# Swapping side chains on an antibody against NSUN6

The target is the PUA domain of human tRNA (cytosine(72)-C(5))-methyltransferase NSUN6.

Target sequence: QCEAIVGAQCGNAVLRGAHVYAPGIVSASQFMKAGDVISVYSDIKGKCKKGAKEFDGTKVFLGNGISELSRKEIFSGLPELKGMGIRMTEPVY

Starting antibody Fv, with heavy (HC) and light (LC) chains each numbered sequentially: VH: QVQLVQSGAEVKKPGASVKVSCKAFGYTFTNLFIHWVRQAPGQGLEWVGWINPEIGTTNYAQKFQGRVTMTRDTSISTAYMELSRLRSDDTAVYYCAREAYEGSGFAIWGQGTMVTVSS VL: DIQMTQSPSSVSASVGDRVTIACRASESIEPLLNWYQQRPGKAPQLLIYAADNLASGVPSRFSGSGSGTDFTLTINSLQPEDFATYYCQQAGVLTFTFGGGTKLEIK

Predicted starting complex, target first:
Amino acid sequence: QCEAIVGAQCGNAVLRGAHVYAPGIVSASQFMKAGDVISVYSDIKGKCKKGAKEFDGTKVFLGNGISELSRKEIFSGLPELKGMGIRMTEPVY
Amino acid sequence: QVQLVQSGAEVKKPGASVKVSCKAFGYTFTNLFIHWVRQAPGQGLEWVGWINPEIGTTNYAQKFQGRVTMTRDTSISTAYMELSRLRSDDTAVYYCAREAYEGSGFAIWGQGTMVTVSS
Amino acid sequence: DIQMTQSPSSVSASVGDRVTIACRASESIEPLLNWYQQRPGKAPQLLIYAADNLASGVPSRFSGSGSGTDFTLTINSLQPEDFATYYCQQAGVLTFTFGGGTKLEIK
């Protein structure tokens, strides 16, 4: 199952009931496509590099969601992309 | 253009209530949390609470529990903060602020609403 | 609740100086630290998020650093428009806490 890593403050918003918006996604699996079920994690130490395809550092699972965007769309270099990136469907809380 | 526009200044007596509005422009109102922050004259910033405008859930700083109520009307993209049983030390500028899409800090601020509580 | 302590409470410096402002949390919060600038009579503006990331439109003379409990905001080559008060902020899951502020006065 594809994975996405969000920044720690984005992860805190998810724990308060938010969905994940594209700018909050730090890392996503290589072949993530719109419609995929995604395992969502928080980079709680802020060590994940933007655009990474994987991250083996400290992370905390936030739940599952459905991607609204592909990896390519998220990291296309369009800084104005602000739409929902992942709709949280099975949050851990 | 993204902006938050707040209601005008209020003068109140101790014991009264005040309700400040914060109207959002230029983005989908339900996407991002709205926070309320106050600042007494000559003092620092004090976080009051947040509202999730999508579902209406809230959380308040402990000091304001029982006196503050945050609501929203999604049909007019407006958040509200009501503070009751006002005291003179509630005199402050009250700001609404919106979180960034990154979930990182308060990226957009309203202009502030001065609330003066005096006998 | 997390306590946030800023130091110094005020500082005077000259144009062109390098200034650092400290913020300490009562427990480890890395990277959950933001910095704001507030000019007199204006709403605050976000400067730095997640300890060391510049917010959009913020001049590169501003930088943030730190880890765990100890964080700094640095202004390289101080400019006249940098006269303002600076606040750190802890961003929690449910609650948020500002530091007491540091007033920067230009000589």

All structures and binding outcomes here are computed predictions, not measurements.

## 1. HC G103Y

Is the HC G103Y mutant a weaker or stronger partner for the target than the starting design? Apparently neither, by prediction.

HC Gly103, in CDR-H3, only grazes target Gln9 and Cys10. Tyrosine rests against Gln9, and neighbouring HC Ser104 gains hydrogen bonds to it. LC Pro31 and Leu32 lose packing, however, which may cancel the benefit. The start remains the running best.

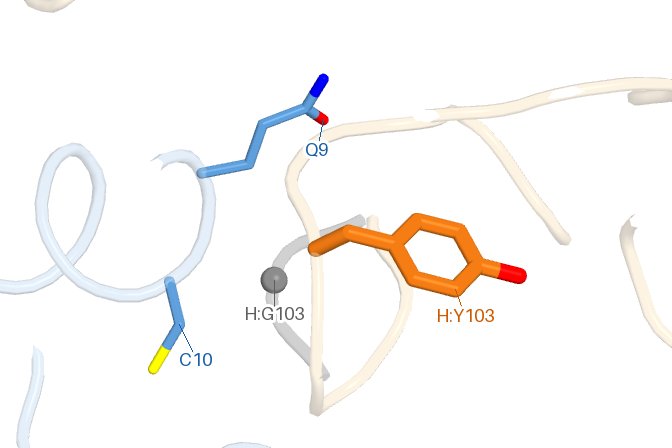
HC G103Y beside target Gln9 and Cys10, with the old side chain gray, the new one orange and target residues blue. Only one of the repeated predictions is pictured each time, with dashes for its possible hydrogen bonds; a bond that most other predictions lack is treated as absent in the text.

## 2. LC L32W

Does LC L32W bind more tightly or more loosely than the running best? More loosely, the prediction says.

Leucine and tryptophan at this CDR-L1 position both lie against target Ala8 and Gln9. Other contacts shift, with LC Pro31 leaving target Lys45 and LC Ala91 leaving Gln9, which suggests the large ring is awkward to accommodate. Leucine stays.

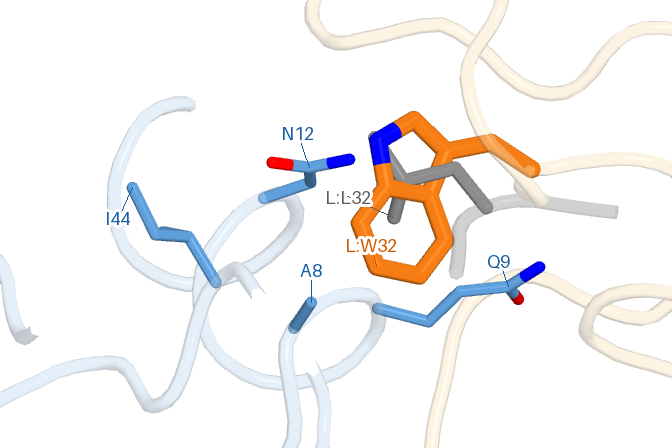
LC L32W with target Ala8, Gln9, Asn12 and Ile44.

## 3. LC E30Q

Would LC E30Q be a gain or a loss for predicted binding? Probably a loss.

LC Glu30, in CDR-L1, skims target Ile44 and Lys47. Neutral glutamine donates a hydrogen bond to the Ile44 backbone, but HC Tyr101 comes away from target Pro23 and Lys82. That distant loss may outweigh the local bond, and the swap is dropped.

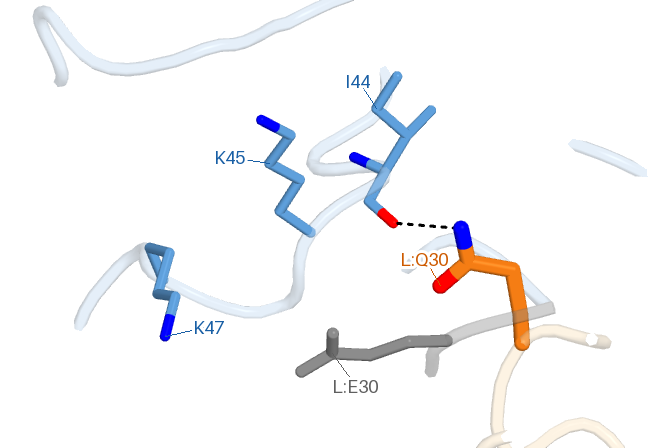
LC E30Q near target Ile44, Lys45 and Lys47.

## 4. HC N31S

Does HC N31S make a weaker or stronger partner? Neither, it appears from the model.

HC Asn31, in CDR-H1, leans on target Tyr21 and hydrogen-bonds to it through its own backbone. The smaller serine keeps the packing without the bond, so that bond seems dispensable. The running best is unchanged.

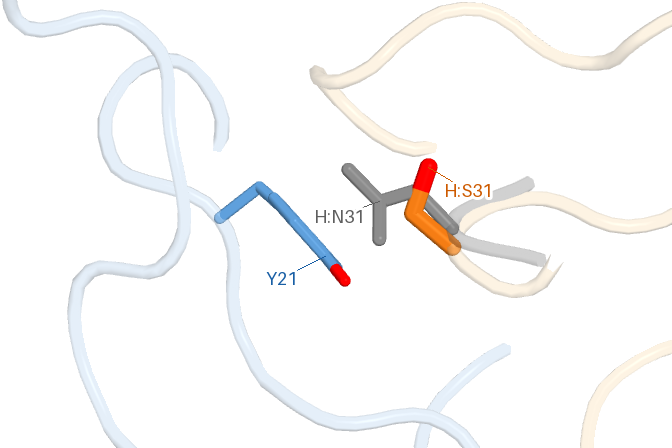
HC N31S beside target Tyr21.

## 5. HC S104E/LC P31F

Is HC S104E/LC P31F expected to bind more tightly or more loosely? Probably more loosely.

In CDR-H3, HC Ser104 hardly reaches target Gln9, while glutamate packs and hydrogen-bonds there. In CDR-L1, phenylalanine extends LC Pro31's contact with target Ala8 and Lys45 to Ile44 and Gly46. Yet HC Gly105 loses its bond to Gln9, and LC Leu32 leaves Ala8. Neither swap can be blamed alone, and neither is kept.

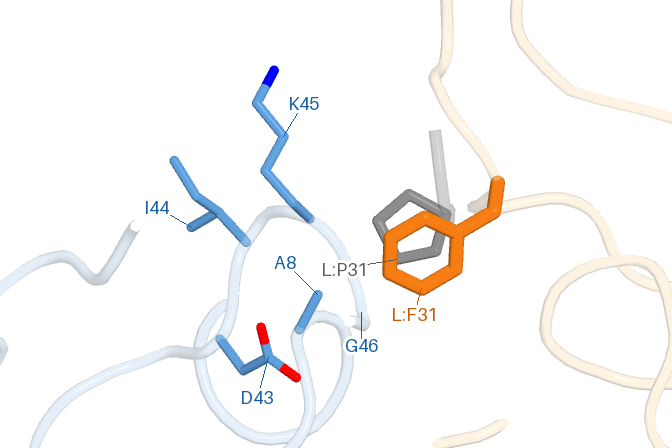
LC P31F with target Ala8 and the stretch from Asp43 to Gly46.

## 6. HC N31V/LC E30G

Would HC N31V/LC E30G be a gain or a loss? Neither one, as computed.

HC Val31 keeps a nonpolar contact with target Tyr21 but lacks the backbone bond, and LC Gly30 gives up glutamate's faint contacts. Target Gln9 trades partners, from HC Gly105 and LC Asn34 to LC Tyr49 and Ala50. The pair is set aside.

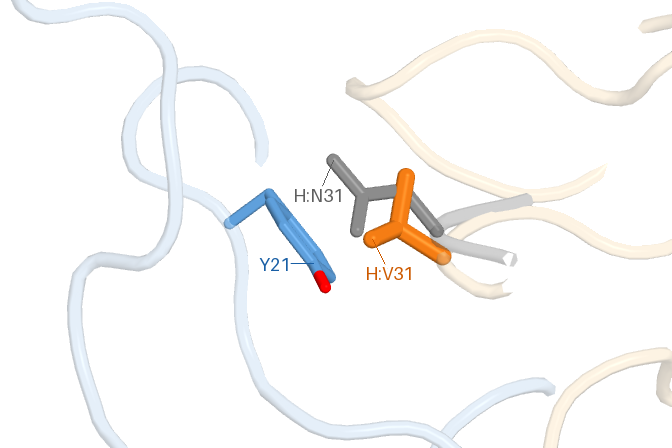
HC N31V beside target Tyr21.

## 7. HC E54R

Is the HC E54R mutant a weaker or stronger partner? Stronger, the prediction indicates.

HC Glu54, in CDR-H2, only brushes target His19. Arginine lies against that ring and hydrogen-bonds to the backbone of target Gly17. Its longer reach and its ability to donate a bond to a carbonyl plausibly explain the gain. This mutant becomes the running best.

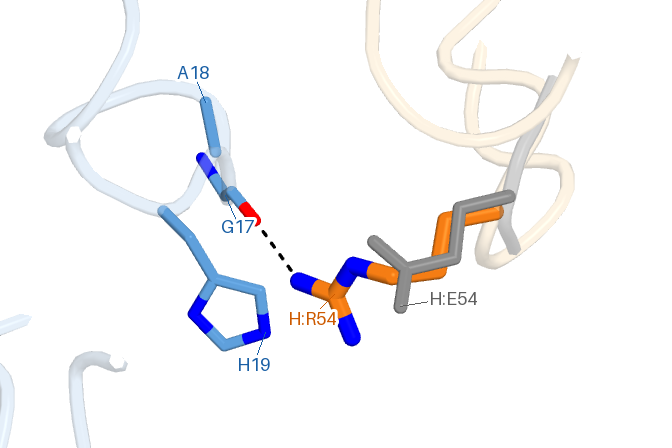
HC E54R with target Gly17, Ala18 and His19.

## 8. LC P31I

Does adding LC P31I make binding tighter or looser? Tighter, according to the model.

LC Pro31 touches target Ala8 and Lys45. Isoleucine keeps only the Lys45 contact, while neighbouring LC Glu30 gains a salt bridge to that lysine. Replacing rigid proline with a branched, nonpolar side chain may let the loop settle more comfortably. The swap joins HC E54R in the running best.

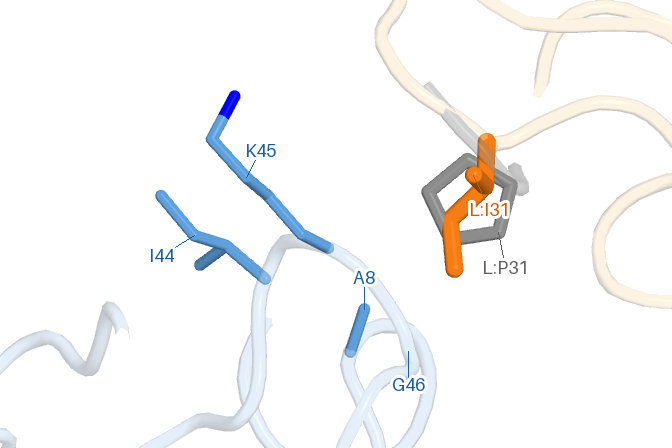
LC P31I near target Ala8, Ile44, Lys45 and Gly46.

## 9. HC E102N/LC V93H

Is HC E102N/LC V93H a gain or a loss? Neither is predicted.

In CDR-H3, HC Asn102 stays against target Pro23 but lacks glutamate's backbone bond with target Cys10. In CDR-L3, LC His93 retains valine's contact with target Leu15 and loses those with Asn12 and Arg16. A new bond from HC Asn52 to the Arg16 backbone may help compensate. Neither swap goes forward.

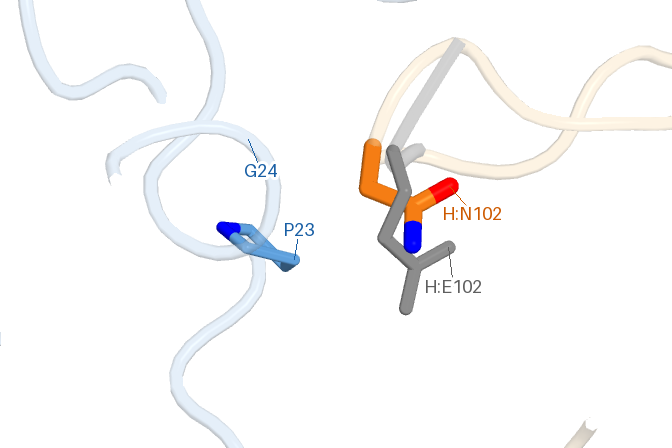
HC E102N beside target Pro23 and Gly24.

## 10. HC N31Y

Does HC N31Y give a weaker or stronger partner? Apparently neither, in the model.

Tyrosine still packs against target Tyr21, bonding through its backbone where asparagine used its side chain, and also reaches target Met84. Elsewhere, HC Tyr101 leaves target Lys82 and LC Ile31 leaves target Lys45, perhaps offsetting the extra surface. Asparagine stays.

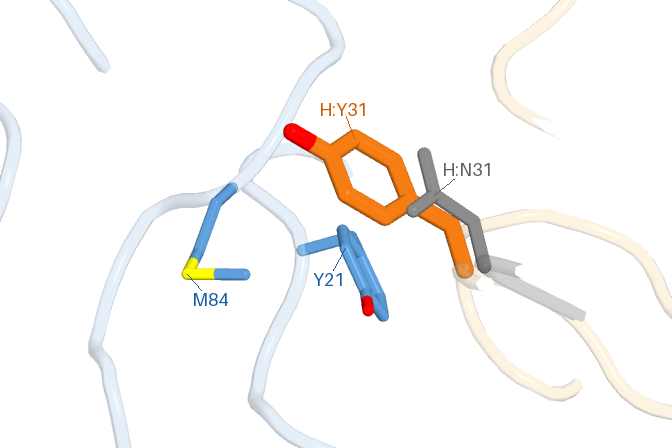
HC N31Y with target Tyr21 and Met84.

## 11. HC E99Y

Does HC E99Y bind more tightly or more loosely than the running best? Far more loosely, by prediction.

HC Glu99, in CDR-H3, forms a salt bridge with target Arg16. Tyrosine removes the negative charge and adds bulk where aromatic binder residues already surround that arginine. The mutant cannot be placed reliably on the target, so its contacts are unknown, but the salt bridge looks like an anchor. Glutamate is retained.

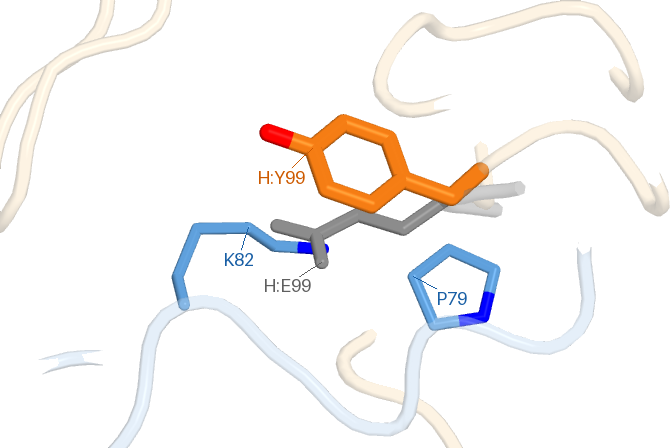
HC E99Y, with the old binder overlaid on the new pose and target Pro79 and Lys82 drawn.

## 12. HC Y101W

Would HC Y101W be a gain or a loss for modelled binding? Neither one.

HC Tyr101, in CDR-H3, lies across target Tyr21, Pro23 and Lys82. Tryptophan covers these plus Gly83, while HC Glu102 ends up near the like-charged target Glu80. Either ring seems to serve this patch, and tyrosine remains.

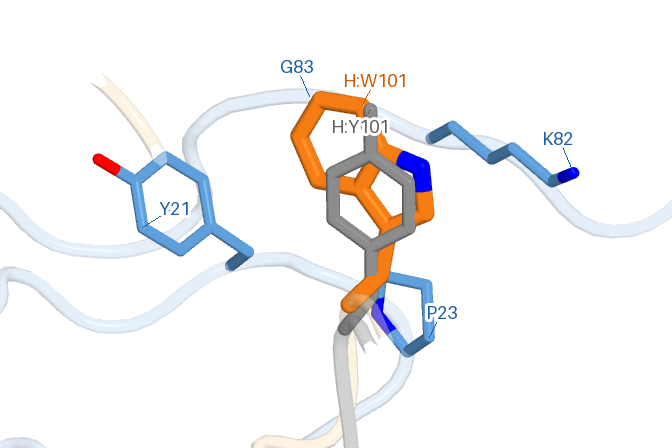
HC Y101W with target Tyr21, Pro23, Lys82 and Gly83.

## 13. LC I31V

Is the LC I31V mutant a weaker or stronger partner? Neither, the calculation suggests.

Valine is a carbon shorter than isoleucine but similarly branched, and it meets target Lys45 just as isoleucine does. The extra carbon appears to matter little. The running best keeps isoleucine.

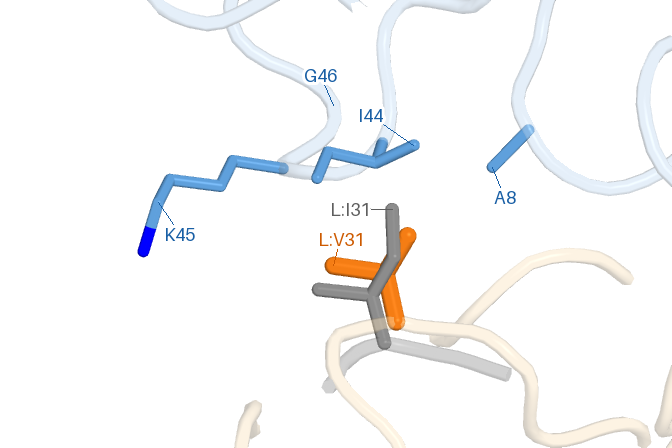
LC I31V near target Ala8, Ile44, Lys45 and Gly46.

## 14. LC E30G

Does LC E30G tighten or loosen binding? Neither; it is predicted to bind about as well.

Glycine removes LC Glu30's salt bridge to target Lys45 and makes no lasting contact itself. LC Ile31 also slips off that lysine. The swap is not kept, but it suggests that this bridge does not account for the earlier gain from LC P31I.

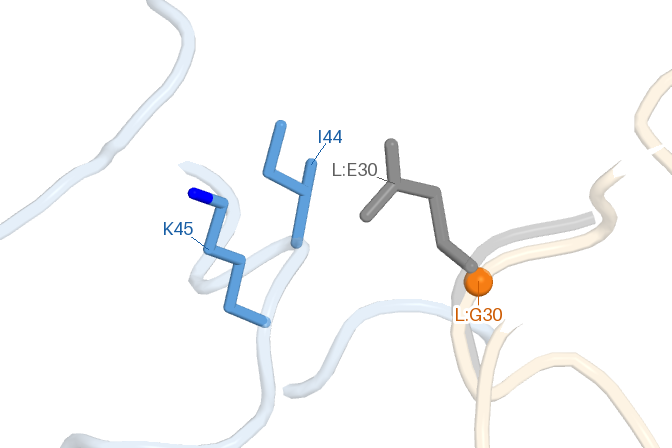
LC E30G beside target Ile44 and Lys45.

## 15. LC F96Y

Would LC F96Y be a gain or a loss? A loss, as computed.

LC Phe96, in CDR-L3, presses its ring against target Arg16. With tyrosine, a hydrogen bond replaces that packing. The hydroxyl may be costly to bury, or may disturb the arginine's fit among its other partners. Phenylalanine stays.

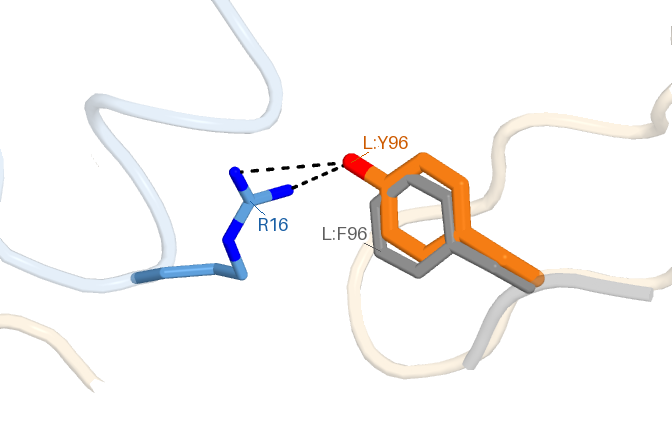
LC F96Y beside target Arg16.

## 16. HC N31D/LC L32N

Is HC N31D/LC L32N a weaker or stronger partner? Slightly stronger, it appears from the prediction.

HC Asp31 keeps asparagine's packing and side-chain bond with target Tyr21 and adds a backbone bond. LC Asn32 trades leucine's packing against target Ala8 and Gln9 for a hydrogen bond to Asn12, and the LC Glu30 salt bridge disappears. Better polar pairing at either site could be responsible. Both swaps enter the running best.

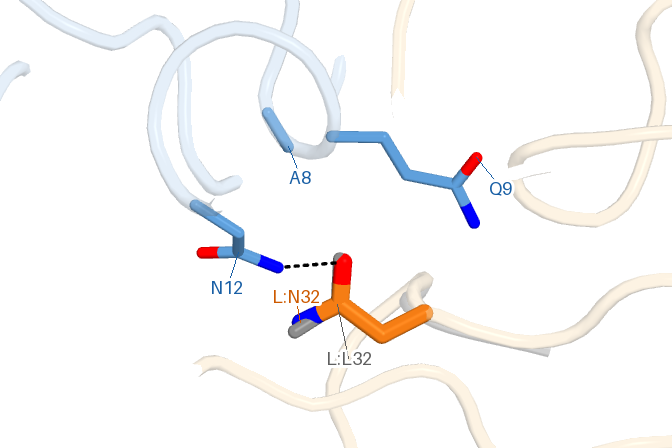
LC L32N with target Ala8, Gln9 and Asn12.

## 17. LC D52S

Does LC D52S bind more tightly or more loosely? Neither; its modelled binding is about the same.

Neither aspartate nor serine at this CDR-L2 position holds a contact with the target, which probably explains why removing the charge matters little despite some shifts elsewhere. The swap is left out.

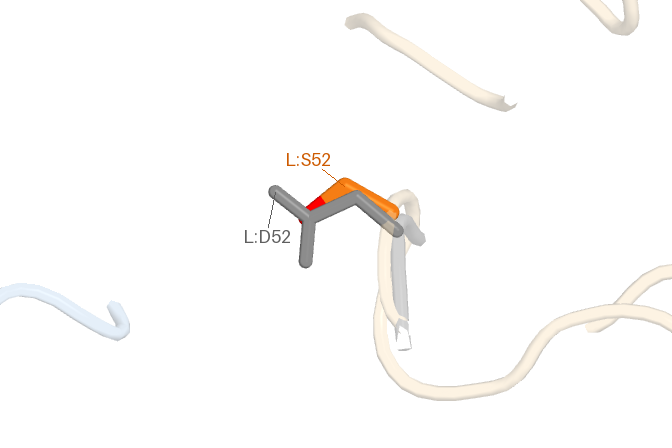
LC D52S, with no target residue close enough to draw.

## 18. LC V93Y

Is LC V93Y a gain or a loss for predicted binding? Neither one.

Like valine, tyrosine sits against target Asn12 and Leu15 and bonds to Arg16 through its backbone, an interaction that needs no particular side chain. Around that arginine, HC Asn52 gains a bond while LC Phe96 loses its packing. Valine remains.

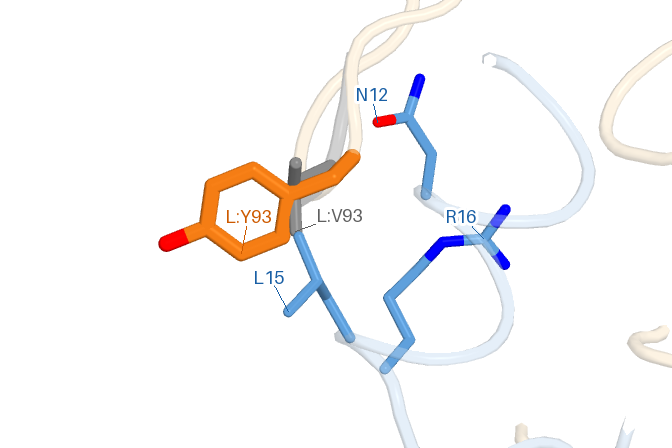
LC V93Y with target Asn12, Leu15 and Arg16.

## 19. HC D31M

Does HC D31M make a weaker or stronger partner? Apparently neither, by computation.

Methionine gives up aspartate's side-chain hydrogen bond to target Tyr21, keeps the backbone bond and packing, and stretches to target Gly83 and Met84. Added nonpolar contact may balance the lost bond. Aspartate stays.

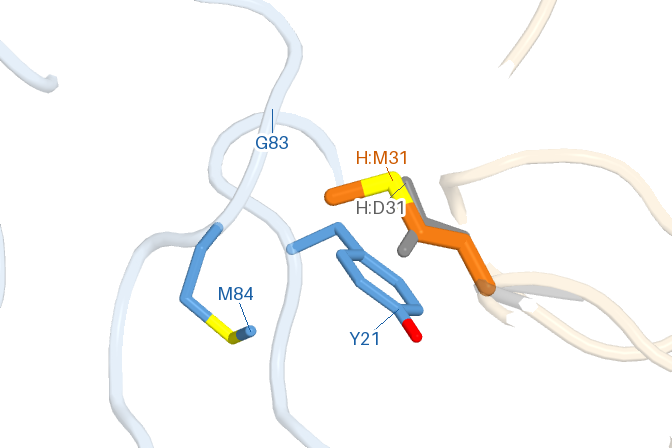
HC D31M with target Tyr21, Gly83 and Met84.

## What this target wants from a binder

The best design overall carries HC N31D/E54R and LC P31I/L32N. It has a confidently modelled interface and is predicted to bind far better than the start.

Final sequence: VH: QVQLVQSGAEVKKPGASVKVSCKAFGYTFTDLFIHWVRQAPGQGLEWVGWINPRIGTTNYAQKFQGRVTMTRDTSISTAYMELSRLRSDDTAVYYCAREAYEGSGFAIWGQGTMVTVSS VL: DIQMTQSPSSVSASVGDRVTIACRASESIEINLNWYQQRPGKAPQLLIYAADNLASGVPSRFSGSGSGTDFTLTINSLQPEDFATYYCQQAGVLTFTFGGGTKLEIK

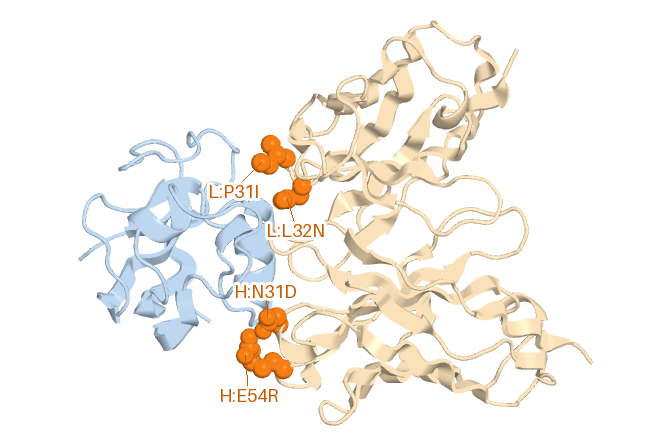
The final complex, with the target pale blue, the binder pale orange and side chains that differ from the start as orange spheres.

The predictions favor, above all, an acidic partner and aromatic surroundings for target Arg16. HC Glu99 supplies the charge, while HC Phe33, HC Trp50 and LC Phe96 supply the rings. Nearby, target Gln9 takes hydrogen bonds from HC Ser104, HC Gly105 and LC Asn34, and target Asn12 takes them from LC Asn32 and the LC Ala91 backbone.

They also favor arginine over glutamate at HC 54, against target His19, although its bond to target Gly17 is absent from the final model. LC 31 does best with a branched, nonpolar isoleucine or valine near target Lys45. At HC 101, either tyrosine or tryptophan covers target Tyr21 and Pro23. HC Asp31 and LC Asn32 bring a slight advantage as a pair, though HC 31 accepts varied side chains that stay against Tyr21.

The swaps to avoid, on these predictions, are tyrosine at HC 99 or LC 96, tryptophan at LC 32, and probably LC E30Q and the HC S104E/LC P31F pair. Several of these add a hydrogen bond or extra packing and still fare worse, so a new contact has to be weighed against what it displaces.